# Reading a Binder Against CTLDcp3, One Substitution at a Time

The target is CTLDcp3 from Macrobrachium, possibly one domain of a longer protein. The binder is a 92-residue miniprotein.

Target sequence: MQEKQEQVEGKLQEIQEKQEHIEGKLQEMQEKLQHVDINLQVPCPVPYTDVGGKCLYFHTATNDTWLNKETLCIGLDGHLLKIDDANLFYDIVNHVKAKEPDTTYFWIGGSDAATEGDWRWTDYTKVKMGTPFWGTYSMKTPQLQEPQGGTRENCICLNKNLMFYFHDYSCNYEFAGICEHNES

Starting binder sequence: DDDDDDADGFYQLVLLYKKNGKEKSILSKPIRLKSESGAKREIERYLKKVGLKAKVKVKYNKKKKRYEVTELVPDDDDDDDVEVIHAVFLRR

Computed backbone of the complex, before any changes:
Amino acid sequence: MQEKQEQVEGKLQEIQEKQEHIEGKLQEMQEKLQHVDINLQVPCPVPYTDVGGKCLYFHTATNDTWLNKETLCIGLDGHLLKIDDANLFYDIVNHVKAKEPDTTYFWIGGSDAATEGDWRWTDYTKVKMGTPFWGTYSMKTPQLQEPQGGTRENCICLNKNLMFYFHDYSCNYEFAGICEHNES
Amino acid sequence: DDDDDDADGFYQLVLLYKKNGKEKSILSKPIRLKSESGAKREIERYLKKVGLKAKVKVKYNKKKKRYEVTELVPDDDDDDDVEVIHAVFLRR
């Protein structure tokens, strides 16, 4: 019994060491693949497509609440879109005009529902306030050009009819949504 | 405590499919699932409702805490041009 336990423990240790070695090799290969990917485009996984260098999916098949759209994006290995770059914003605008002509409203990943007035993306980074992203409608009352924080309008939507600027809407409104694939 | 409790819980179906060339989706209400066989029966039921009689294989992904369809075989040609793009039960 003592010798059999020592033999099993020895094999377990050997297996564990092999696993650690394999994990190290996988890490090294993943790093090398990232360097190669700079020069080779990797296709977006279905149903995502390449828009502005990001894998995005414009879900227009049904309208739903902000939370249900986020849930759908999570099920597709993604999240509601984060827009923190003006070039990406422009690419989104062009894509929707060309490919989604019948859809006006798109949920994206910004919300202040957790802490009123504190607008955050689904990854908890801050939403950039003011121009160029926020429209005047969401800010026409406050002198500080920030969206009016409140429990009624806690989610960010792109509105095609308002030049795609960010506007805050009730999270219970049912709109299309834009999913961004999780980078791994 | 229980390893089986990781898979036992409430889940919502996220189903993305095409029917007659049009993209469609279902986000279900939460339902209780306890096993891969229970998830298989529920997914096959939803597929039948959208016009696809198929057998599926379902695996529980412990890392992502969800049931995933890993194989789908249509039973016959009465699917009315239904193509499944994605099907998972997401933990709620």

Every structure and every binding outcome here is computed; none has been measured.

The site combines target helix residues (Asn68, Thr71, Leu72, Ile74, Gly75, Leu76), strand residues (Tyr57, His59) and loop residues (Val46, Pro47, Ala61, Thr62, Asp64, Asp77). It is a largely greasy helix face with polar and acidic edges.

The starting binder meets it mainly with strands. Its Val14, Leu16, Leu27, Val88 and Leu90 supply nonpolar contact. Glu23 hydrogen-bonds to the target's Tyr57, and Ser25 to His59 and Thr62. Lys64 and Arg66 form salt bridges with Asp77, while Arg66 and His86 also hydrogen-bond to the backbone of Gly75.

Each mutant below is compared with the reference, meaning the best design so far. At first, that is the starting binder.

## 1. Asp8 and Asp75

Q: The binder's Asp8 and Asp75 both lie in loops, and neither has a lasting contact with the target. Does D8E/D75L give this binder better affinity for the target than the reference has?

A: No, the predicted affinity is poorer. Glu8 and Leu75 do not touch the target either, so the contacts leave the drop unexplained. The reference stays as it was.

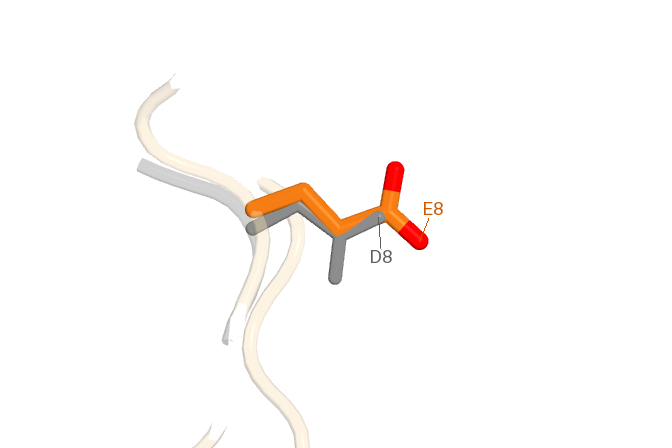
D8E in close-up, with the old side chain gray and the new one orange; no target residue, which would be blue, is close enough to be drawn. Each close-up shows one of several predicted models, with close polar atoms joined by dashes; the text goes by what most predictions agree on, which may be fewer bonds.

## 2. Leu16 and Leu27

Q: Leu16, on the binder's first strand, rests against the target's Pro47 and Tyr57. Leu27, on the second, rests against Asn68 and Thr71. Does L16W/L27N undermine what the reference already does well?

A: Yes, severely, by prediction. The model offers no reliable placement for this mutant, so its new contacts cannot be read. Tryptophan is much bulkier than leucine and asparagine is polar, so either could plausibly disturb a nonpolar contact; the pair does not show which matters. The reference is kept.

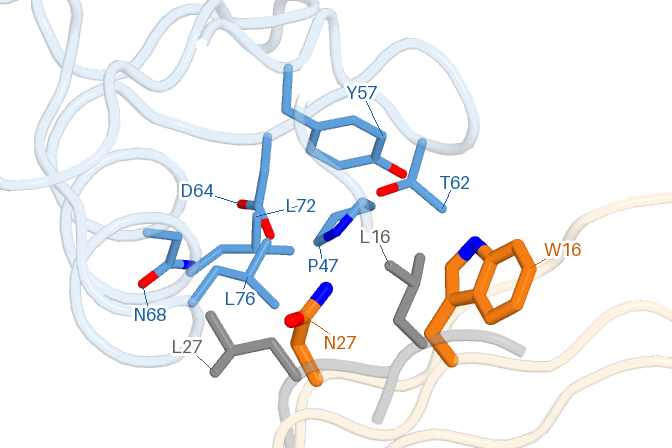
L16W and L27N, laid onto the earlier design's pose, near the target's Pro47, Tyr57, Thr62, Asp64, Asn68, Leu72 and Leu76.

## 3. Lys24 and Leu27

Q: Both residues sit on the binder's second strand. Lys24 only grazes the target's Ala61, while Leu27 lies against Asn68 and Thr71. Would you expect K24M/L27G to loosen the binder's hold?

A: Yes, the predicted hold is far looser, and again the binding pose cannot be trusted. Glycine has no side chain to replace leucine's nonpolar bulk, which may be part of the cause, though K24M changes at the same time. The reference does not move.

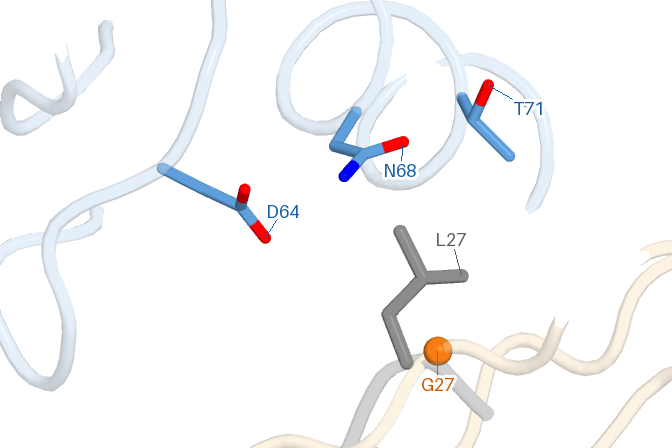
L27G in close-up, with the target's Asp64, Asn68 and Thr71.

## 4. Ser25 and His86

Q: Ser25, on the second strand, hydrogen-bonds to the target's His59 and Thr62. His86, on the sixth, hydrogen-bonds to the backbone of Gly75 and rests against Leu76. Does S25N/H86F bring better affinity than the reference has?

A: No, poorer affinity is predicted. Asn25 keeps the bond to Thr62 and meets Leu72, but loses the one to His59. Phe86 lies against Gly75 and Leu76 without the hydrogen bond, which a phenylalanine side chain cannot make. Those lost polar contacts may outweigh the added nonpolar ones. The reference stands.

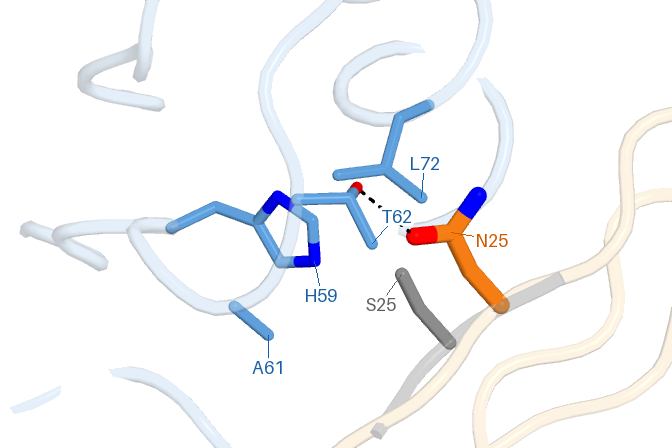
S25N in close-up, with the target's His59, Ala61, Thr62 and Leu72.

## 5. Gln12 and Lys40

Q: Gln12, on the first strand, makes only slight contact with the target's Thr71. Lys40, on the binder's helix, is clear of the target. Does Q12R/K40R undermine what the reference does well?

A: No, it builds on it: binding is predicted to be better. Arg12 now hydrogen-bonds to the target's Asn68, and the unchanged Ser25 also comes to rest against His59. Arg40 still touches nothing on the target. Arginine's long, polar side chain plausibly suits Asn68, but the gain belongs to the pair. This mutant becomes the reference.

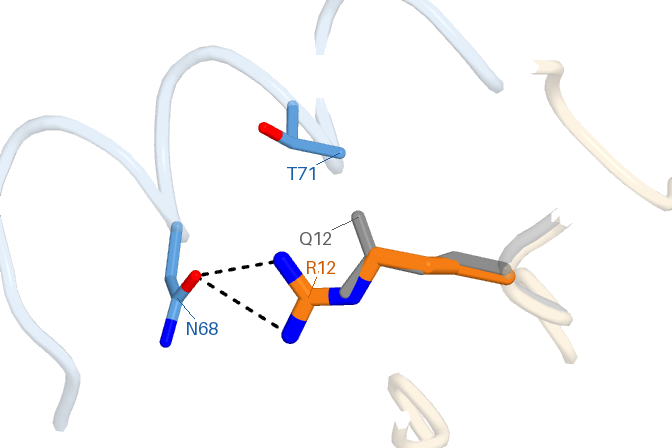
Q12R in close-up, with the target's Asn68 and Thr71.

## 6. Asp8 and Arg91

Q: Asp8 lies in a loop and Arg91 on the sixth strand, both without lasting target contact. Would you expect D8E/R91K to loosen the binder's hold?

A: No, the predicted hold is about the same. Glu8 and Lys91 remain free of the target, and each substitution preserves the charge, which fits the small effect. D8E also appears in the weaker first mutant, so D75L looks the likelier problem there, although the reference has changed since. It does not change now.

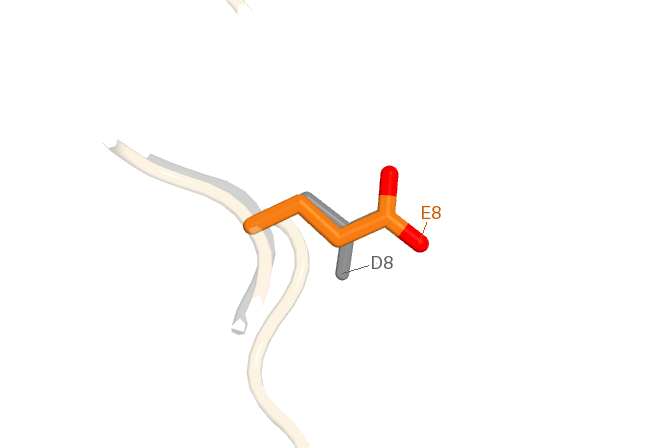
D8E in close-up on the newer reference; no target residue is close enough to be drawn.

## 7. Lys24 and Lys64

Q: Lys24, on the second strand, grazes the target's Ala61. Lys64, in a loop, forms a salt bridge with the target's Asp77. Does K24N/K64V give better affinity than the reference has?

A: No, the prediction is poorer affinity. Asn24 still brushes Ala61, but Val64 has no lasting target contact. The binder's Arg66 gains a hydrogen bond to the backbone of Ile74, evidently not enough to compensate. Uncharged valine cannot form the salt bridge, so its loss is the likelier reason. The earlier reference is retained.

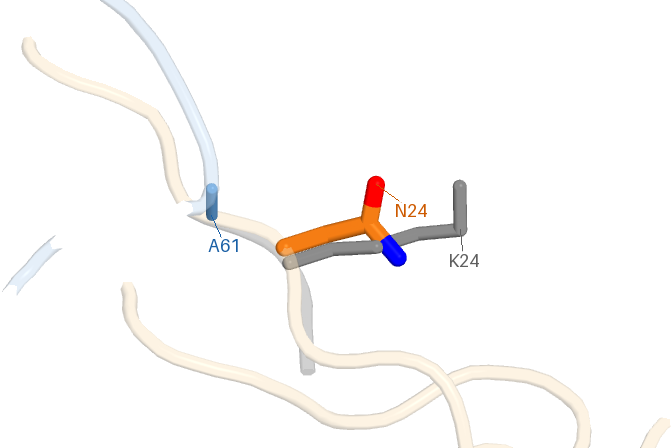
K24N in close-up, with the target's Ala61.

## 8. Gly38, Glu42 and Arg92

Q: Gly38 and Glu42 are on the binder's helix, and Arg92 is in the loop at its C-terminal end. None has a lasting contact with the target. Does G38E/E42A/R92L undermine the reference's strengths?

A: No, it adds to them, with better predicted binding. The three new side chains still make no lasting target contact. Elsewhere, Arg66 gains a hydrogen bond to the backbone of Gly75, while Ser25 no longer rests against His59. How such distant substitutions lead to this is unclear, and none can be credited alone. All three carry forward in the new reference.

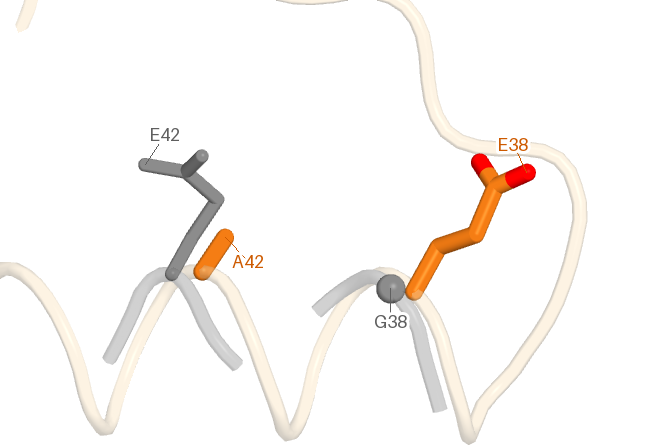
G38E and E42A in close-up; no target residue is close enough to be drawn.

## 9. Asp78, Phe89 and Arg91

Q: Asp78 is in a loop, and Phe89 and Arg91 are on the sixth strand. None has a lasting target contact. Would you expect D78S/F89L/R91K to loosen the hold?

A: Yes, by a wide margin in the prediction, and no dependable pose emerges. Lost target contacts cannot explain this, since there were none to lose. R91K is also part of the neutral sixth mutant, so suspicion leans toward D78S or F89L, without proof. The reference remains.

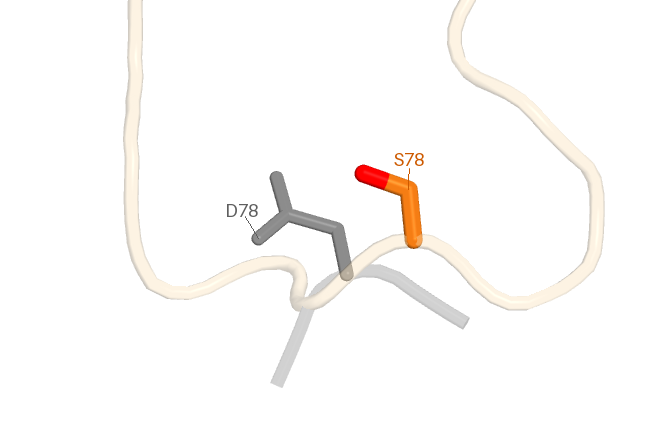
D78S, laid onto the earlier design's pose; no target residue is close enough to be drawn.

## 10. Asp1 and Tyr67

Q: Asp1 begins the binder in a loop, and Tyr67 is on the fifth strand. Neither has a lasting contact with the target. Does D1G/Y67F improve affinity over the reference?

A: No, affinity is predicted to be far poorer, with no usable pose. The reference's contacts offer no explanation, and the two substitutions cannot be separated here. The reference is unchanged.

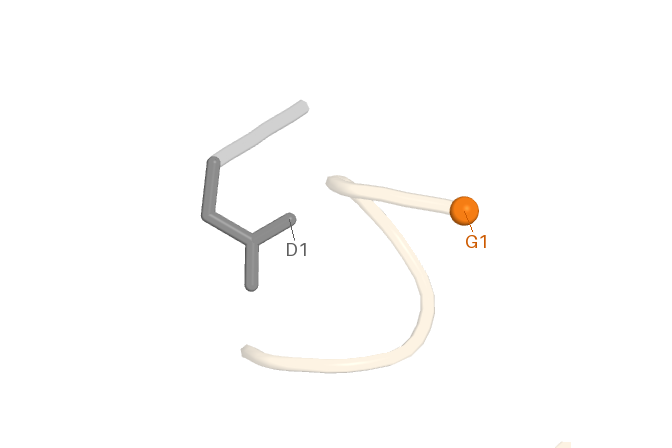
D1G, laid onto the earlier design's pose; no target residue is close enough to be drawn.

## 11. Pro30 and Tyr67

Q: Pro30 is in a loop, and Tyr67 is again the fifth-strand residue. Both are away from the target. Does P30L/Y67F undermine what the reference does well?

A: No, it improves on it, with better predicted binding. Leu30 and Phe67 gain no lasting target contact, so the cause is not visible at the interface. The result does show that Y67F can be accommodated, at least beside P30L. This mutant is the new reference.

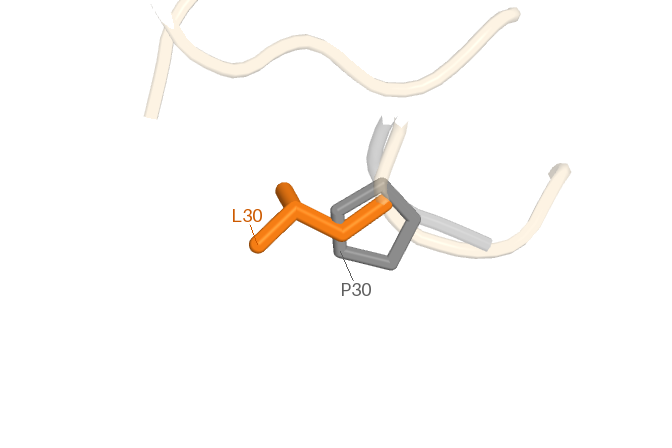
P30L in close-up; no target residue is close enough to be drawn.

## 12. Lys24 and Leu90

Q: Lys24, on the second strand, just reaches the target's Ala61. Leu90, on the sixth, lies against Ile74. Would you expect K24H/L90Y to loosen the binder's hold?

A: Yes, the hold is predicted to be much looser, and the pose is unreliable. Tyrosine is larger and more polar than leucine, so it may fit poorly beside Ile74, but K24H could contribute. The reference holds its place.

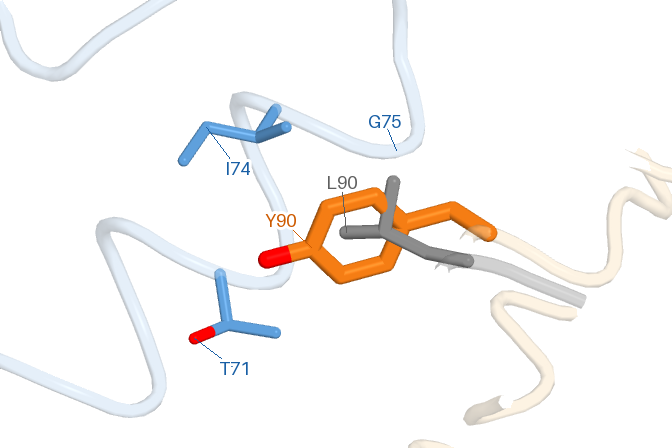
L90Y in close-up, with the target's Thr71, Ile74 and Gly75.

## 13. Arg12 and Val14

Q: Both are on the first strand. Arg12 hydrogen-bonds to the target's Asn68, and Val14 lies against Leu72, Gly75 and Leu76. Does R12Y/V14L give better affinity than the reference has?

A: No, far poorer affinity is predicted, without a credible pose. Tyrosine lacks arginine's charge and leucine is larger than valine; either change might matter. The reference is not replaced.

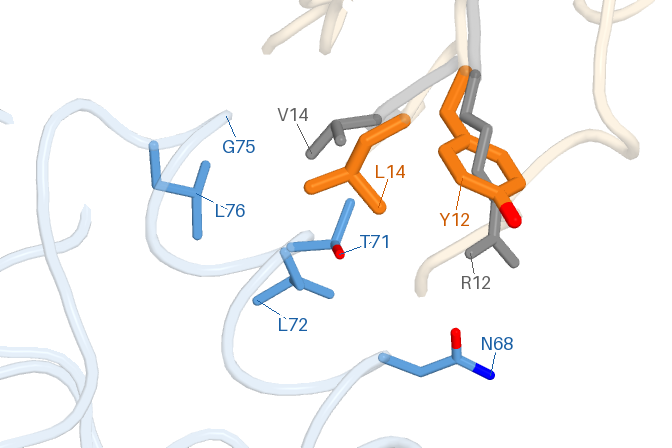
V14L and R12Y, laid onto the earlier design's pose, near the target's Asn68, Thr71, Leu72, Gly75 and Leu76.

## 14. Asp3 and Val14

Q: Asp3, in a loop, has no lasting target contact. Val14 touches Leu72, Gly75 and Leu76. Does D3N/V14I undermine the reference?

A: No, it keeps pace, with about equal predicted binding. Ile14 still meets Leu72 and Leu76 but not Gly75, while Ser25 again rests against His59. Asn3 touches nothing on the target. Isoleucine is nonpolar like valine, which may be why it is tolerated. The reference stays.

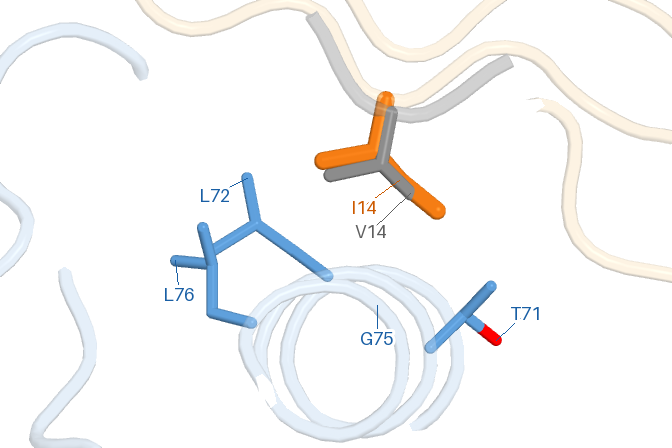
V14I in close-up, with the target's Thr71, Leu72, Gly75 and Leu76.

## 15. Ser25 and Leu92

Q: Ser25, on the second strand, hydrogen-bonds to the target's His59. Leu92, in the end loop, makes slight contact with Thr71. Would you expect S25Y/L92T to loosen the hold?

A: Yes, it is predicted to be far looser, even though Tyr25 gains contacts. It lies against His59, Thr62 and Leu72 and hydrogen-bonds to Asp64, but the bond to His59 is gone. Thr92 loses the touch on Thr71. Nearby, Leu16 now meets Leu76 while Val14 leaves it. Tyrosine's bulk may disturb its neighbors. The reference is unaltered.

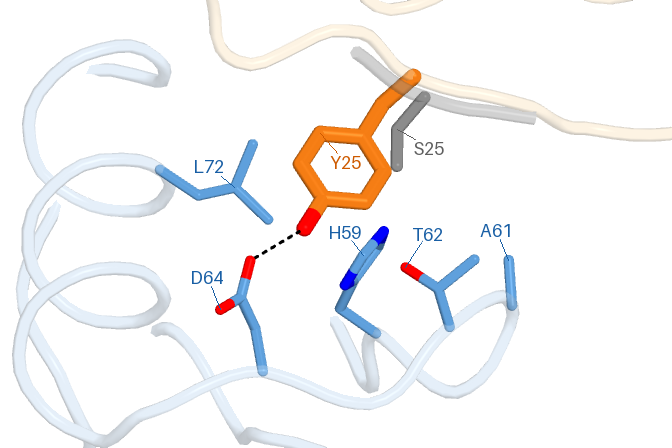
S25Y in close-up, with the target's His59, Ala61, Thr62, Asp64 and Leu72.

## 16. Val14 and Arg66

Q: Val14, on the first strand, rests against Leu72, Gly75 and Leu76. Arg66, on the fifth, hydrogen-bonds to the backbone of Gly75 and forms a salt bridge with Asp77. Does V14M/R66K give better affinity than the reference has?

A: No, the predicted affinity is far poorer, and the pose is not dependable. Lysine keeps the positive charge, so charge alone does not account for the drop; methionine's longer side chain may also fit badly. The reference is kept.

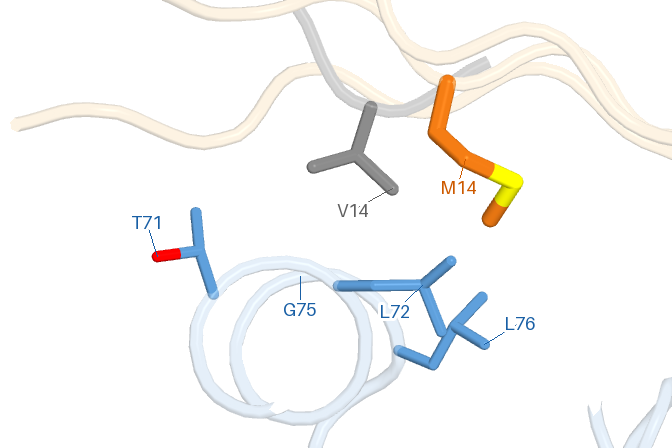
V14M in close-up, with the target's Thr71, Leu72, Gly75 and Leu76.

## The best design

The overall best is the P30L/Y67F mutant, which also carries Q12R/K40R and G38E/E42A/R92L. Its predicted binding is far better than the starting binder's, and its modelled interface is confident.

Final binder sequence: DDDDDDADGFYRLVLLYKKNGKEKSILSKLIRLKSESEARRAIERYLKKVGLKAKVKVKYNKKKKRFEVTELVPDDDDDDDVEVIHAVFLRL

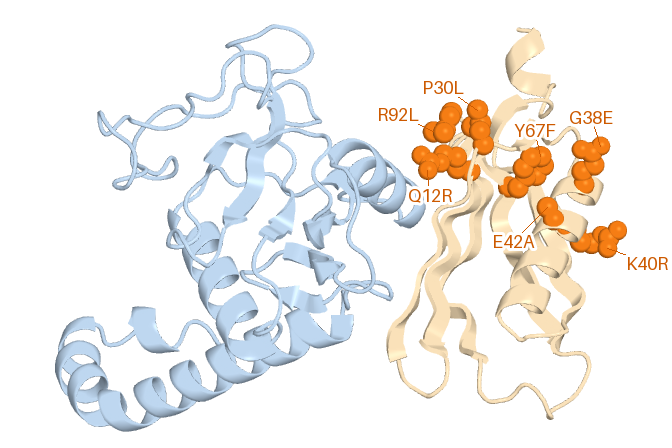
The whole final complex, with the target pale blue, the binder pale orange and the side chains that differ from the start shown as orange spheres.

## What this target wants from a binder

The predictions favor compact nonpolar side chains against the target's helix. At position 14, valine and isoleucine are acceptable, whereas the mutants with leucine or methionine fare far worse, each alongside another substitution. Leucine at 27 looks valuable: both mutants replacing it, with asparagine or glycine, fall sharply. Leucine at 16 and 90 is also the safer choice, though each was tested only once and in a pair.

Around that core, the predictions favor matched polar groups: arginine at 12 for Asn68, a small serine at 25 for His59, lysine at 64 and arginine at 66 for Asp77, and histidine at 86 for the backbone of Gly75. Glu23, never varied, continues to serve Tyr57.

What to avoid is bulk at 25, where extra contacts accompany a much weaker prediction, and loss of charge at 64. Positions away from the target deserve care too: some substitutions there accompany gains and others steep losses, for reasons the contacts do not reveal.